# Editing a Minibinder Against the DNA Polymerase III Chi Subunit

The target was the DNA polymerase III chi subunit from *Plasticicumulans acidivorans*.

Target sequence: MPRIDFYLLDSDGEEARLDTACRLVEKAWKQGLRSYLRADTTAEAQALDTRLWTFRKLSFVPHRLQQSGRDAPVLIGTTAVTDDTHPLLVNLGRALPEDFERYQRIVEIVDPDTERREASRVRYKIYRDRGYTPGTIKLK

Starting minibinder: MLYFLRHKRLSRQEIQWLREYFRDKLAFFLRKLKRNPNDEEAKEMIKEVIKQYFLFEKQVEEQR

A model of the two together, with the target as the first chain:
């Protein structure tokens, strides 16, 4: 059963949300943990792919768009991995992650945007109804 | 070099991922500079990528 945590941002805007996702997958990579970075749209997946090159001068995060078919310790997509190769899910998407119980850890990123917060409340309730007790972490 | 690389022996797969990463990051900023030859950020990133690549390869050689 995955450990599920909601990371609450108090900054609005796309930049803080994407930067937080990039920092989380970088931290996981440094600890030897492979990550699936789940975007809401293909445009957002492309933005994350580009941002992982630039979000920190000294970042070293090998990454690929999932649709490229190439392997990497960080994959970026809009759906899910179909195997156990990426045990961390970092979720920016509105819908419940497919087969979410496959992951060892799920990090949900929530920002002040009204629609994204409402979608995150729905996911939180689903996790609770399925017997999970998600943690909540406030980020500045 | 990179703090996390100093504490870790890299597997063959990790070395492959990092070599591809350095190649692709360099290519990304070179394309950025080609589109705007006055992009000072891209120029600085190219220098940094090259520096970090040499430090990375030195670490790989030293772990043998």
């Amino acid at each position: 059963m995955p450990r599920i945590d909601f990371y609450l941002l108090d900054s609005d805007g796309e930049e803080a949300r994407l930067d937080t996702a990039c920092r989380l997958v970088e931290k996981a990579w440094k600890q030897g943990l492979r990550s699936y970075l789940r975007a809401d749209t293909t445009a957002e997946a492309q933005a994350l792919d580009t941002r992982l090159w630039t979000f920190r001068k000294l970042s070293f995060v090998p990454h690929r768009l999932q649709q490229s078919g190439r392997d990497a310790p960080v994959l970026i997509g809009t759906t899910a991995v179909t195997d156990d190769t990426h045990p961390l899910l970092v979720n920016l998407g509105r819908a419940l992650p497919e087969d979410f119980e496959r992951y060892q850890r799920i990090v949900e990123i929530v920002d002040p945007d009204t629609e994204r917060r409402e979608a995150s409340r729905v996911r939180y309730k689903i996790y609770r109804d399925r017997g999970y007790t998600p943690g909540t972490i406030k980020l500045k | 070099m990179l703090y996390f690389l100093r504490h870790k022996r890299l597997s063959r797969q990790e070395i492959q991922w990092l070599r591809e990463y350095f190649r692709d990051k360099l290519a990304f900023f070179l394309r950025k500079l080609k589109r705007n030859p006055n992009d000072e950020e891209a120029k600085e990133m190219i220098k940094e990528v090259i520096k970090q690549y040499f430090l990375f390869e030195k670490q790989v050689e030293e772990q043998r």

All structures and effects on binding described here were computed, not measured.

## Trial 1

Q52E left predicted affinity about the same. Gln52, in the binder's second helix, had rested against target Phe60, whereas glutamate found no lasting partner. Binder Phe22 also left Phe60, but Leu18 moved onto it, which may have compensated. The starting design remained the incumbent.

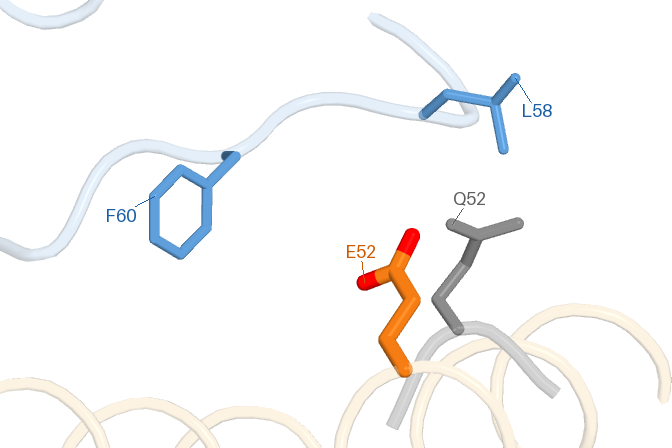
Q52E near target Leu58 and Phe60, with the old side chain gray, the new one orange and target residues blue. These views use one predicted model apiece and draw its polar contacts as dashes; some don't hold up in repeat predictions, and the text doesn't count them.

## Trial 2

D24Y was predicted to impair binding and was dropped. Asp24, in the binder's first helix, had touched target Trp53 and formed a salt bridge with target Arg64. Tyrosine reached both but carried no charge, suggesting that packing could not replace the ion pair.

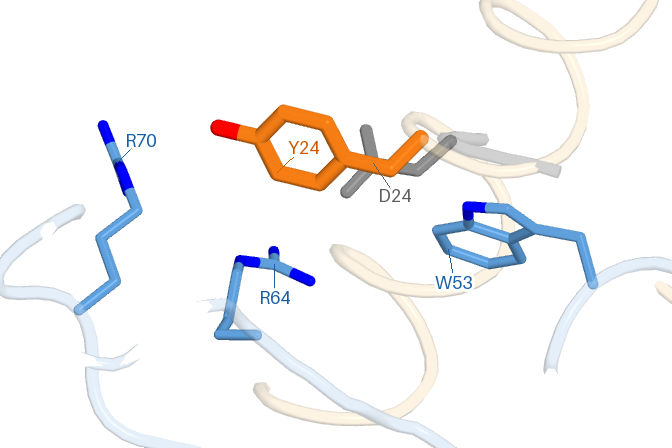
D24Y with target Trp53, Arg64 and Arg70.

## Trial 3

With F29I, the modelled interaction got weaker. Binder Phe29, in the first helix, had lain against target Thr54. The shorter, branched isoleucine apparently could not reach that far, and binder Met45 also lost contact with target Lys57. Phenylalanine stayed.

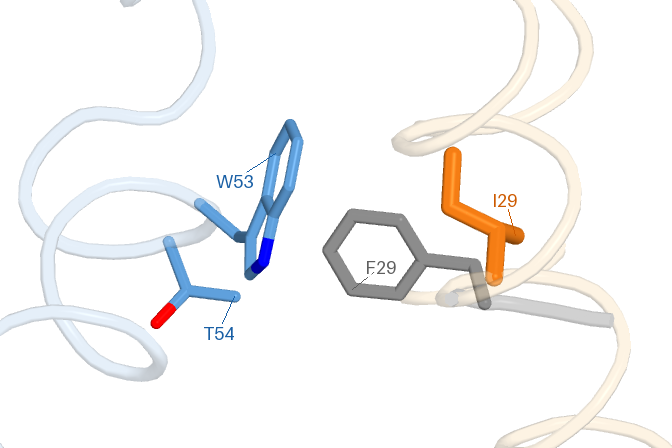
F29I beside target Trp53 and Thr54.

## Trial 4

F4K and Q13A together lowered predicted affinity, and neither was kept. Phe4, in the binder's N-terminal loop, had covered target Trp29 and Lys30. Lysine instead touched target Gln31 and hydrogen-bonded to the Lys30 backbone. Binder Gln13 had only grazed target Asp71, and alanine made no stable contact. Binder Trp17 also lost target Arg34 and Ala72. The cost could not be assigned to either edit alone.

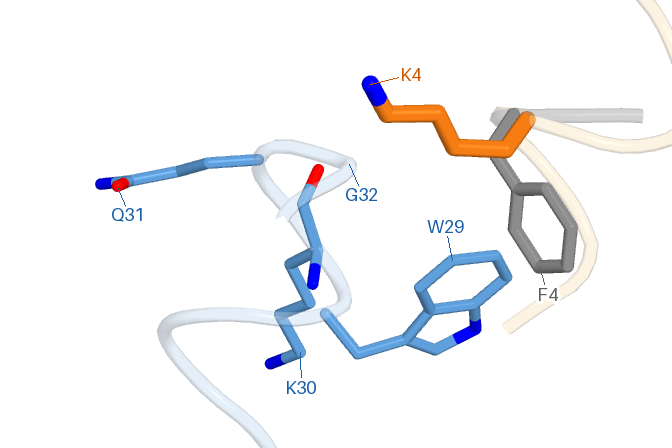
F4K near target Trp29, Lys30, Gln31 and Gly32, with the old binder superimposed on the new pose.

## Trial 5

The pair L2A and F4K was predicted to be harmless, though it brought no gain and was not adopted. Binder Leu2 had touched target Phe60, and Phe4 target Trp29 and Lys30, but neither replacement engaged the target. These loop contacts therefore seemed dispensable, and F4K alone probably did not account for the previous result.

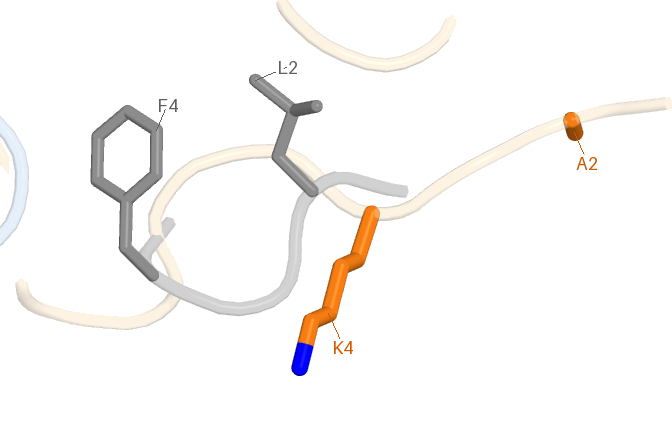
F4K and L2A, with the old binder superimposed on the new pose and no target residue close enough to draw.

## Trial 6

Predicted affinity rose with Y21H, and this design became the incumbent. Tyr21, in the binder's first helix, had nestled among target Trp53, Phe60, Val61 and Pro62. Histidine kept these neighbours but hydrogen-bonded to the backbone of target Val61 rather than Ser59. Binder Glu14 also gained contact with target Trp29. The smaller ring plausibly fitted better while placing a polar nitrogen near the target's main chain.

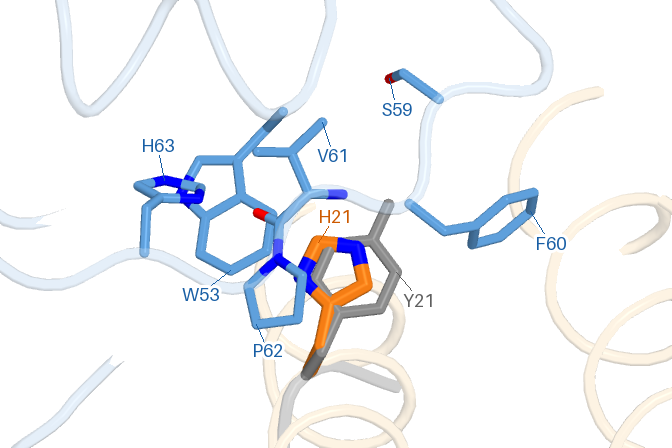
Y21H among target Trp53 and the stretch from Ser59 to His63.

## Trial 7

Combining H21Y with D24E was predicted to be harmful, so the incumbent stood. The restored tyrosine returned its hydrogen bond to target Ser59. Binder Glu24 kept aspartate's contacts and added a salt bridge to target Arg70. Losing histidine could explain the decline by itself. Whatever the longer acid contributed, it did not rescue the pair.

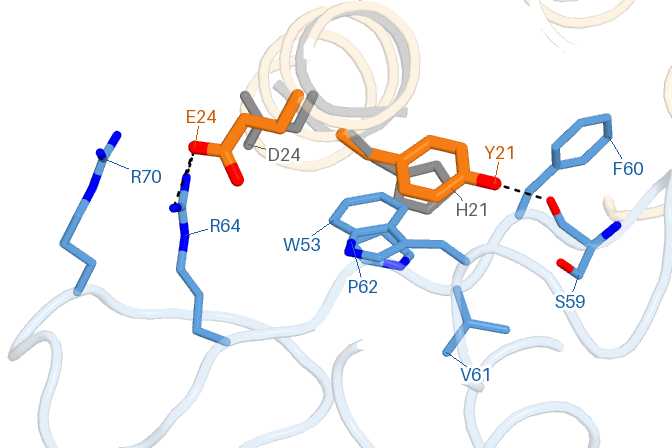
H21Y and D24E with target Trp53, Ser59 to Pro62, Arg64 and Arg70.

## Trial 8

E48S made no appreciable difference to predicted binding and was not retained. Glu48, in the binder's second helix, had leaned on target Leu58, while serine merely brushed Leu58 and Lys57. Neither glutamate's charge nor its length seemed important here.

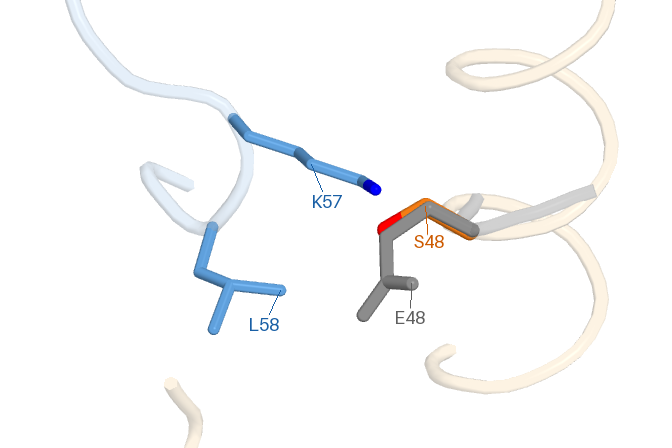
E48S next to target Lys57 and Leu58.

## Trial 9

K25Y decreased predicted affinity and was discarded. Lys25, in the binder's first helix, had lain along target Trp53 and Phe60 and hydrogen-bonded to the Ser59 backbone. Tyrosine kept the aromatic neighbours but bonded to the backbone of target Leu58. Binder His21, one turn away, lost its packing and hydrogen bond with target Val61, so the bulky ring may have disturbed that fit.

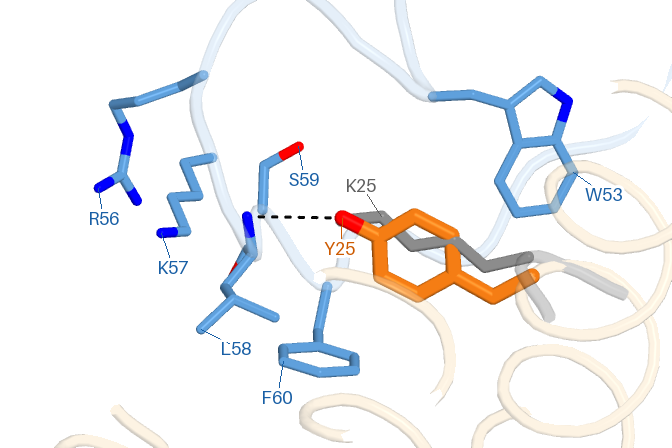
K25Y with target Trp53 and the loop from Arg56 to Phe60.

## Trial 10

The modelled interaction weakened with W17F, and tryptophan stayed. Trp17, in the binder's first helix, had spanned target Trp29, Arg34, Pro62, Ala72 and Pro73. Phenylalanine held most of this patch and touched target Asp71, but missed Trp29. The broader indole was probably needed to cover the whole site.

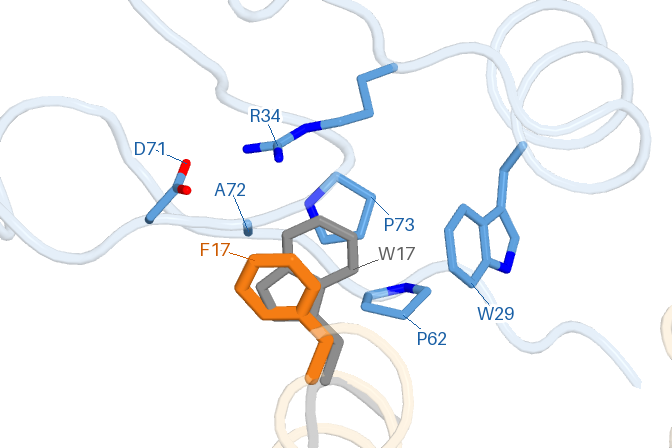
W17F among target Trp29, Arg34, Pro62, Asp71, Ala72 and Pro73.

## Trial 11

When E14K and H21Q were made together, predicted affinity fell, and both were set aside. Binder Glu14 had touched target Trp29, which lysine did not. Binder Gln21 lost both target Phe60 and the hydrogen bond to Val61. A flexible amide may have been a poor substitute for a flat ring, although either edit could have been responsible.

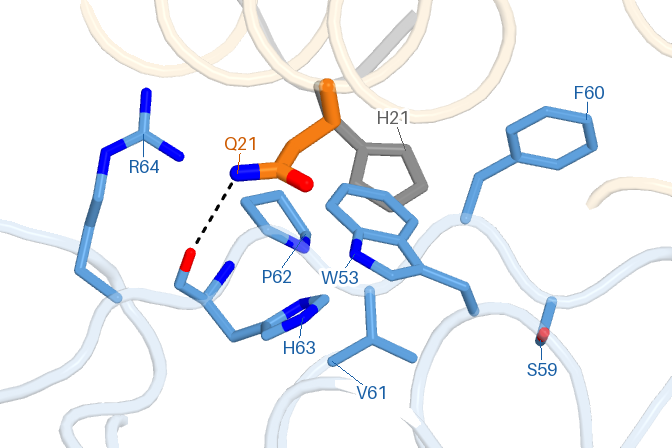
H21Q with target Trp53 and the stretch from Ser59 to Arg64.

## Trial 12

F4M with E48I was predicted to improve binding, and both entered the incumbent. Binder Phe4 had touched target Lys30, but methionine had no consistent partner. At binder position 48, isoleucine exchanged glutamate's contact with target Leu58 for the neighbouring Lys57, whose long aliphatic stem can suit a nonpolar group. Binder Leu5 gained target Phe60, while binder Lys25 and Gln52 formed hydrogen bonds to the backbone of target Lys57 and Leu58, respectively. Neither edit was tested alone, so the credit belonged to the pair.

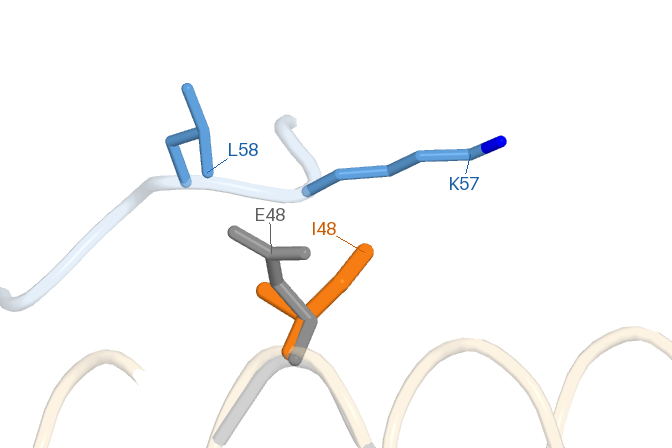
E48I beside target Lys57 and Leu58.

## Trial 13

R6L increased predicted affinity and was carried forward. Arg6, in the binder's N-terminal loop, had made no persistent contact. Leucine settled against target Trp29, Lys30 and Phe60. Burying it among aromatic rings and a lysine stem likely outweighed the loss of binder Lys25's hydrogen bond to target Lys57.

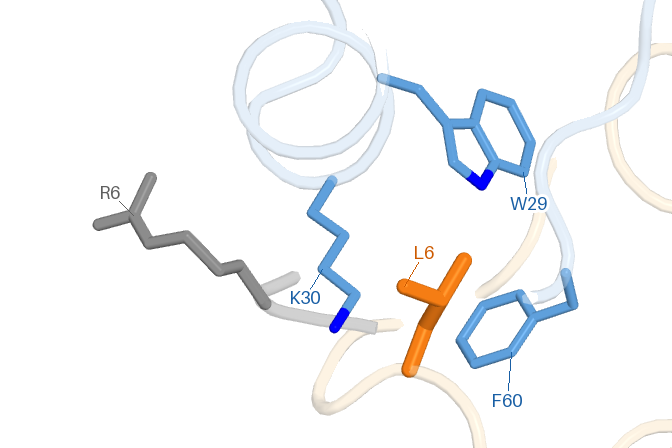
R6L with target Trp29, Lys30 and Phe60, with the old binder superimposed on the new pose.

## Trial 14

Predicted affinity fell sharply with E14F, which was rejected. Both side chains, early in the binder's first helix, touched target Trp29. With phenylalanine, however, binder Leu6 lost target Lys30 and Phe60, and binder Trp17 lost target Pro62. The added ring seemed to crowd better-placed neighbours.

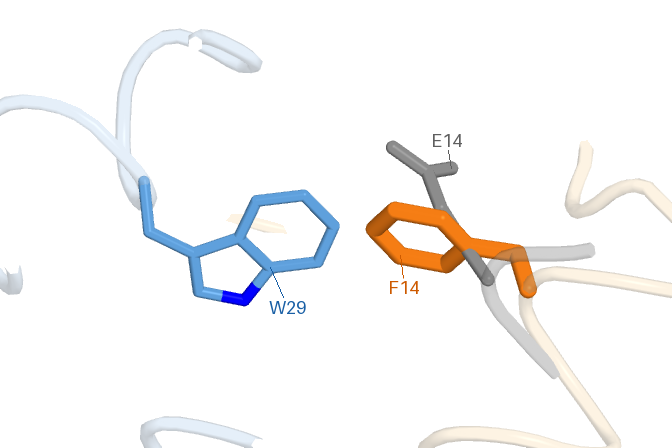
E14F against target Trp29.

## Trial 15

M45Q was predicted to be neutral, leaving the incumbent in place. Methionine and glutamine, similar in length, both lay against target Lys57 from the binder's second helix. This position apparently tolerated a polar group.

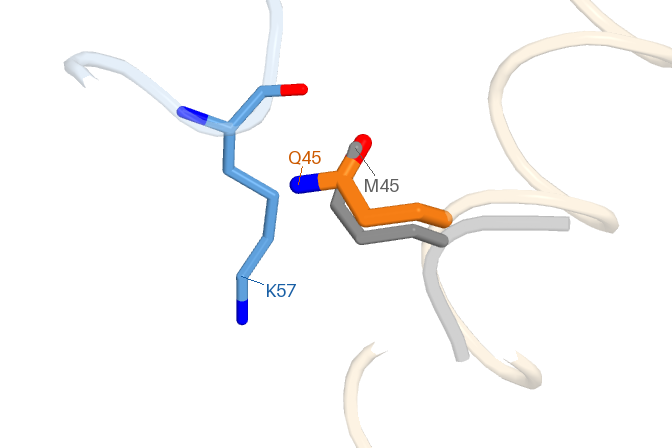
M45Q alongside target Lys57.

## Trial 16

H21W made the modelled interaction far weaker and was not kept. Tryptophan preserved histidine's contacts, including the hydrogen bond to target Val61, and also touched target Ser59. The contacts did not explain so large a loss, though the indole may have been too big for the site.

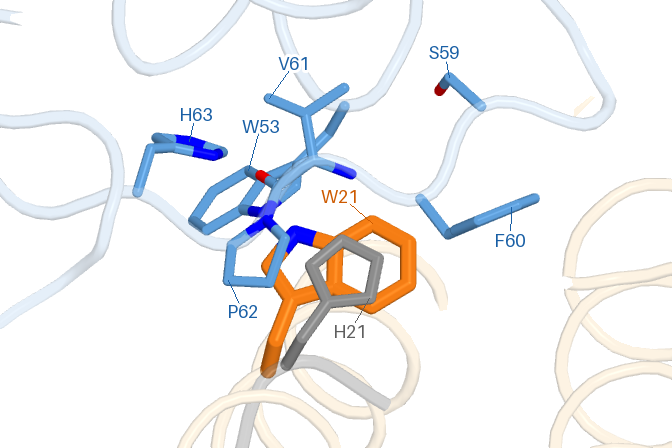
H21W among target Trp53 and the stretch from Ser59 to His63.

## The final design

The best design came from trial 13 and carried F4M, R6L, Y21H and E48I. Its interface was modelled with confidence, and its predicted binding was far better than that of the start.

Final sequence: MLYMLLHKRLSRQEIQWLREHFRDKLAFFLRKLKRNPNDEEAKEMIKIVIKQYFLFEKQVEEQR

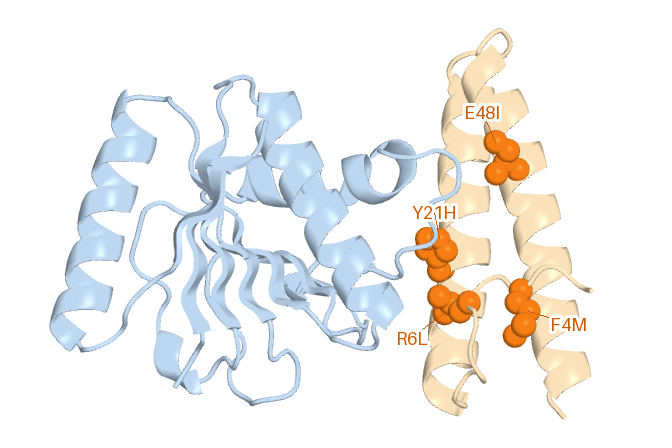
The final complex, with the target pale blue, the binder pale orange and side chains that differ from the start as orange spheres.

## What the target wants

The predictions favored an interface carried by the binder's first helix. Its key residues were a broad Trp17 reaching from target Trp29 to Pro73, a compact His21 by the target's Phe60 to Pro62 loop, an acidic Asp24 facing target Arg64, a slender Lys25 along target Trp53, and an aromatic Phe29 reaching target Thr54. In the binder's loop, they favored a nonpolar Leu6 against target Trp29 and Phe60. Binder positions 2, 4, 45, 48 and 52 were more forgiving, with Met4 and Ile48 favored as a pair.

The predictions argued against shrinking the side chains at binder positions 17 and 29, replacing the acid at 24 with tyrosine, or placing large aromatic rings at 14, 21 or 25. Extra bulk was no gain in itself, particularly when it cost neighbouring residues their contacts.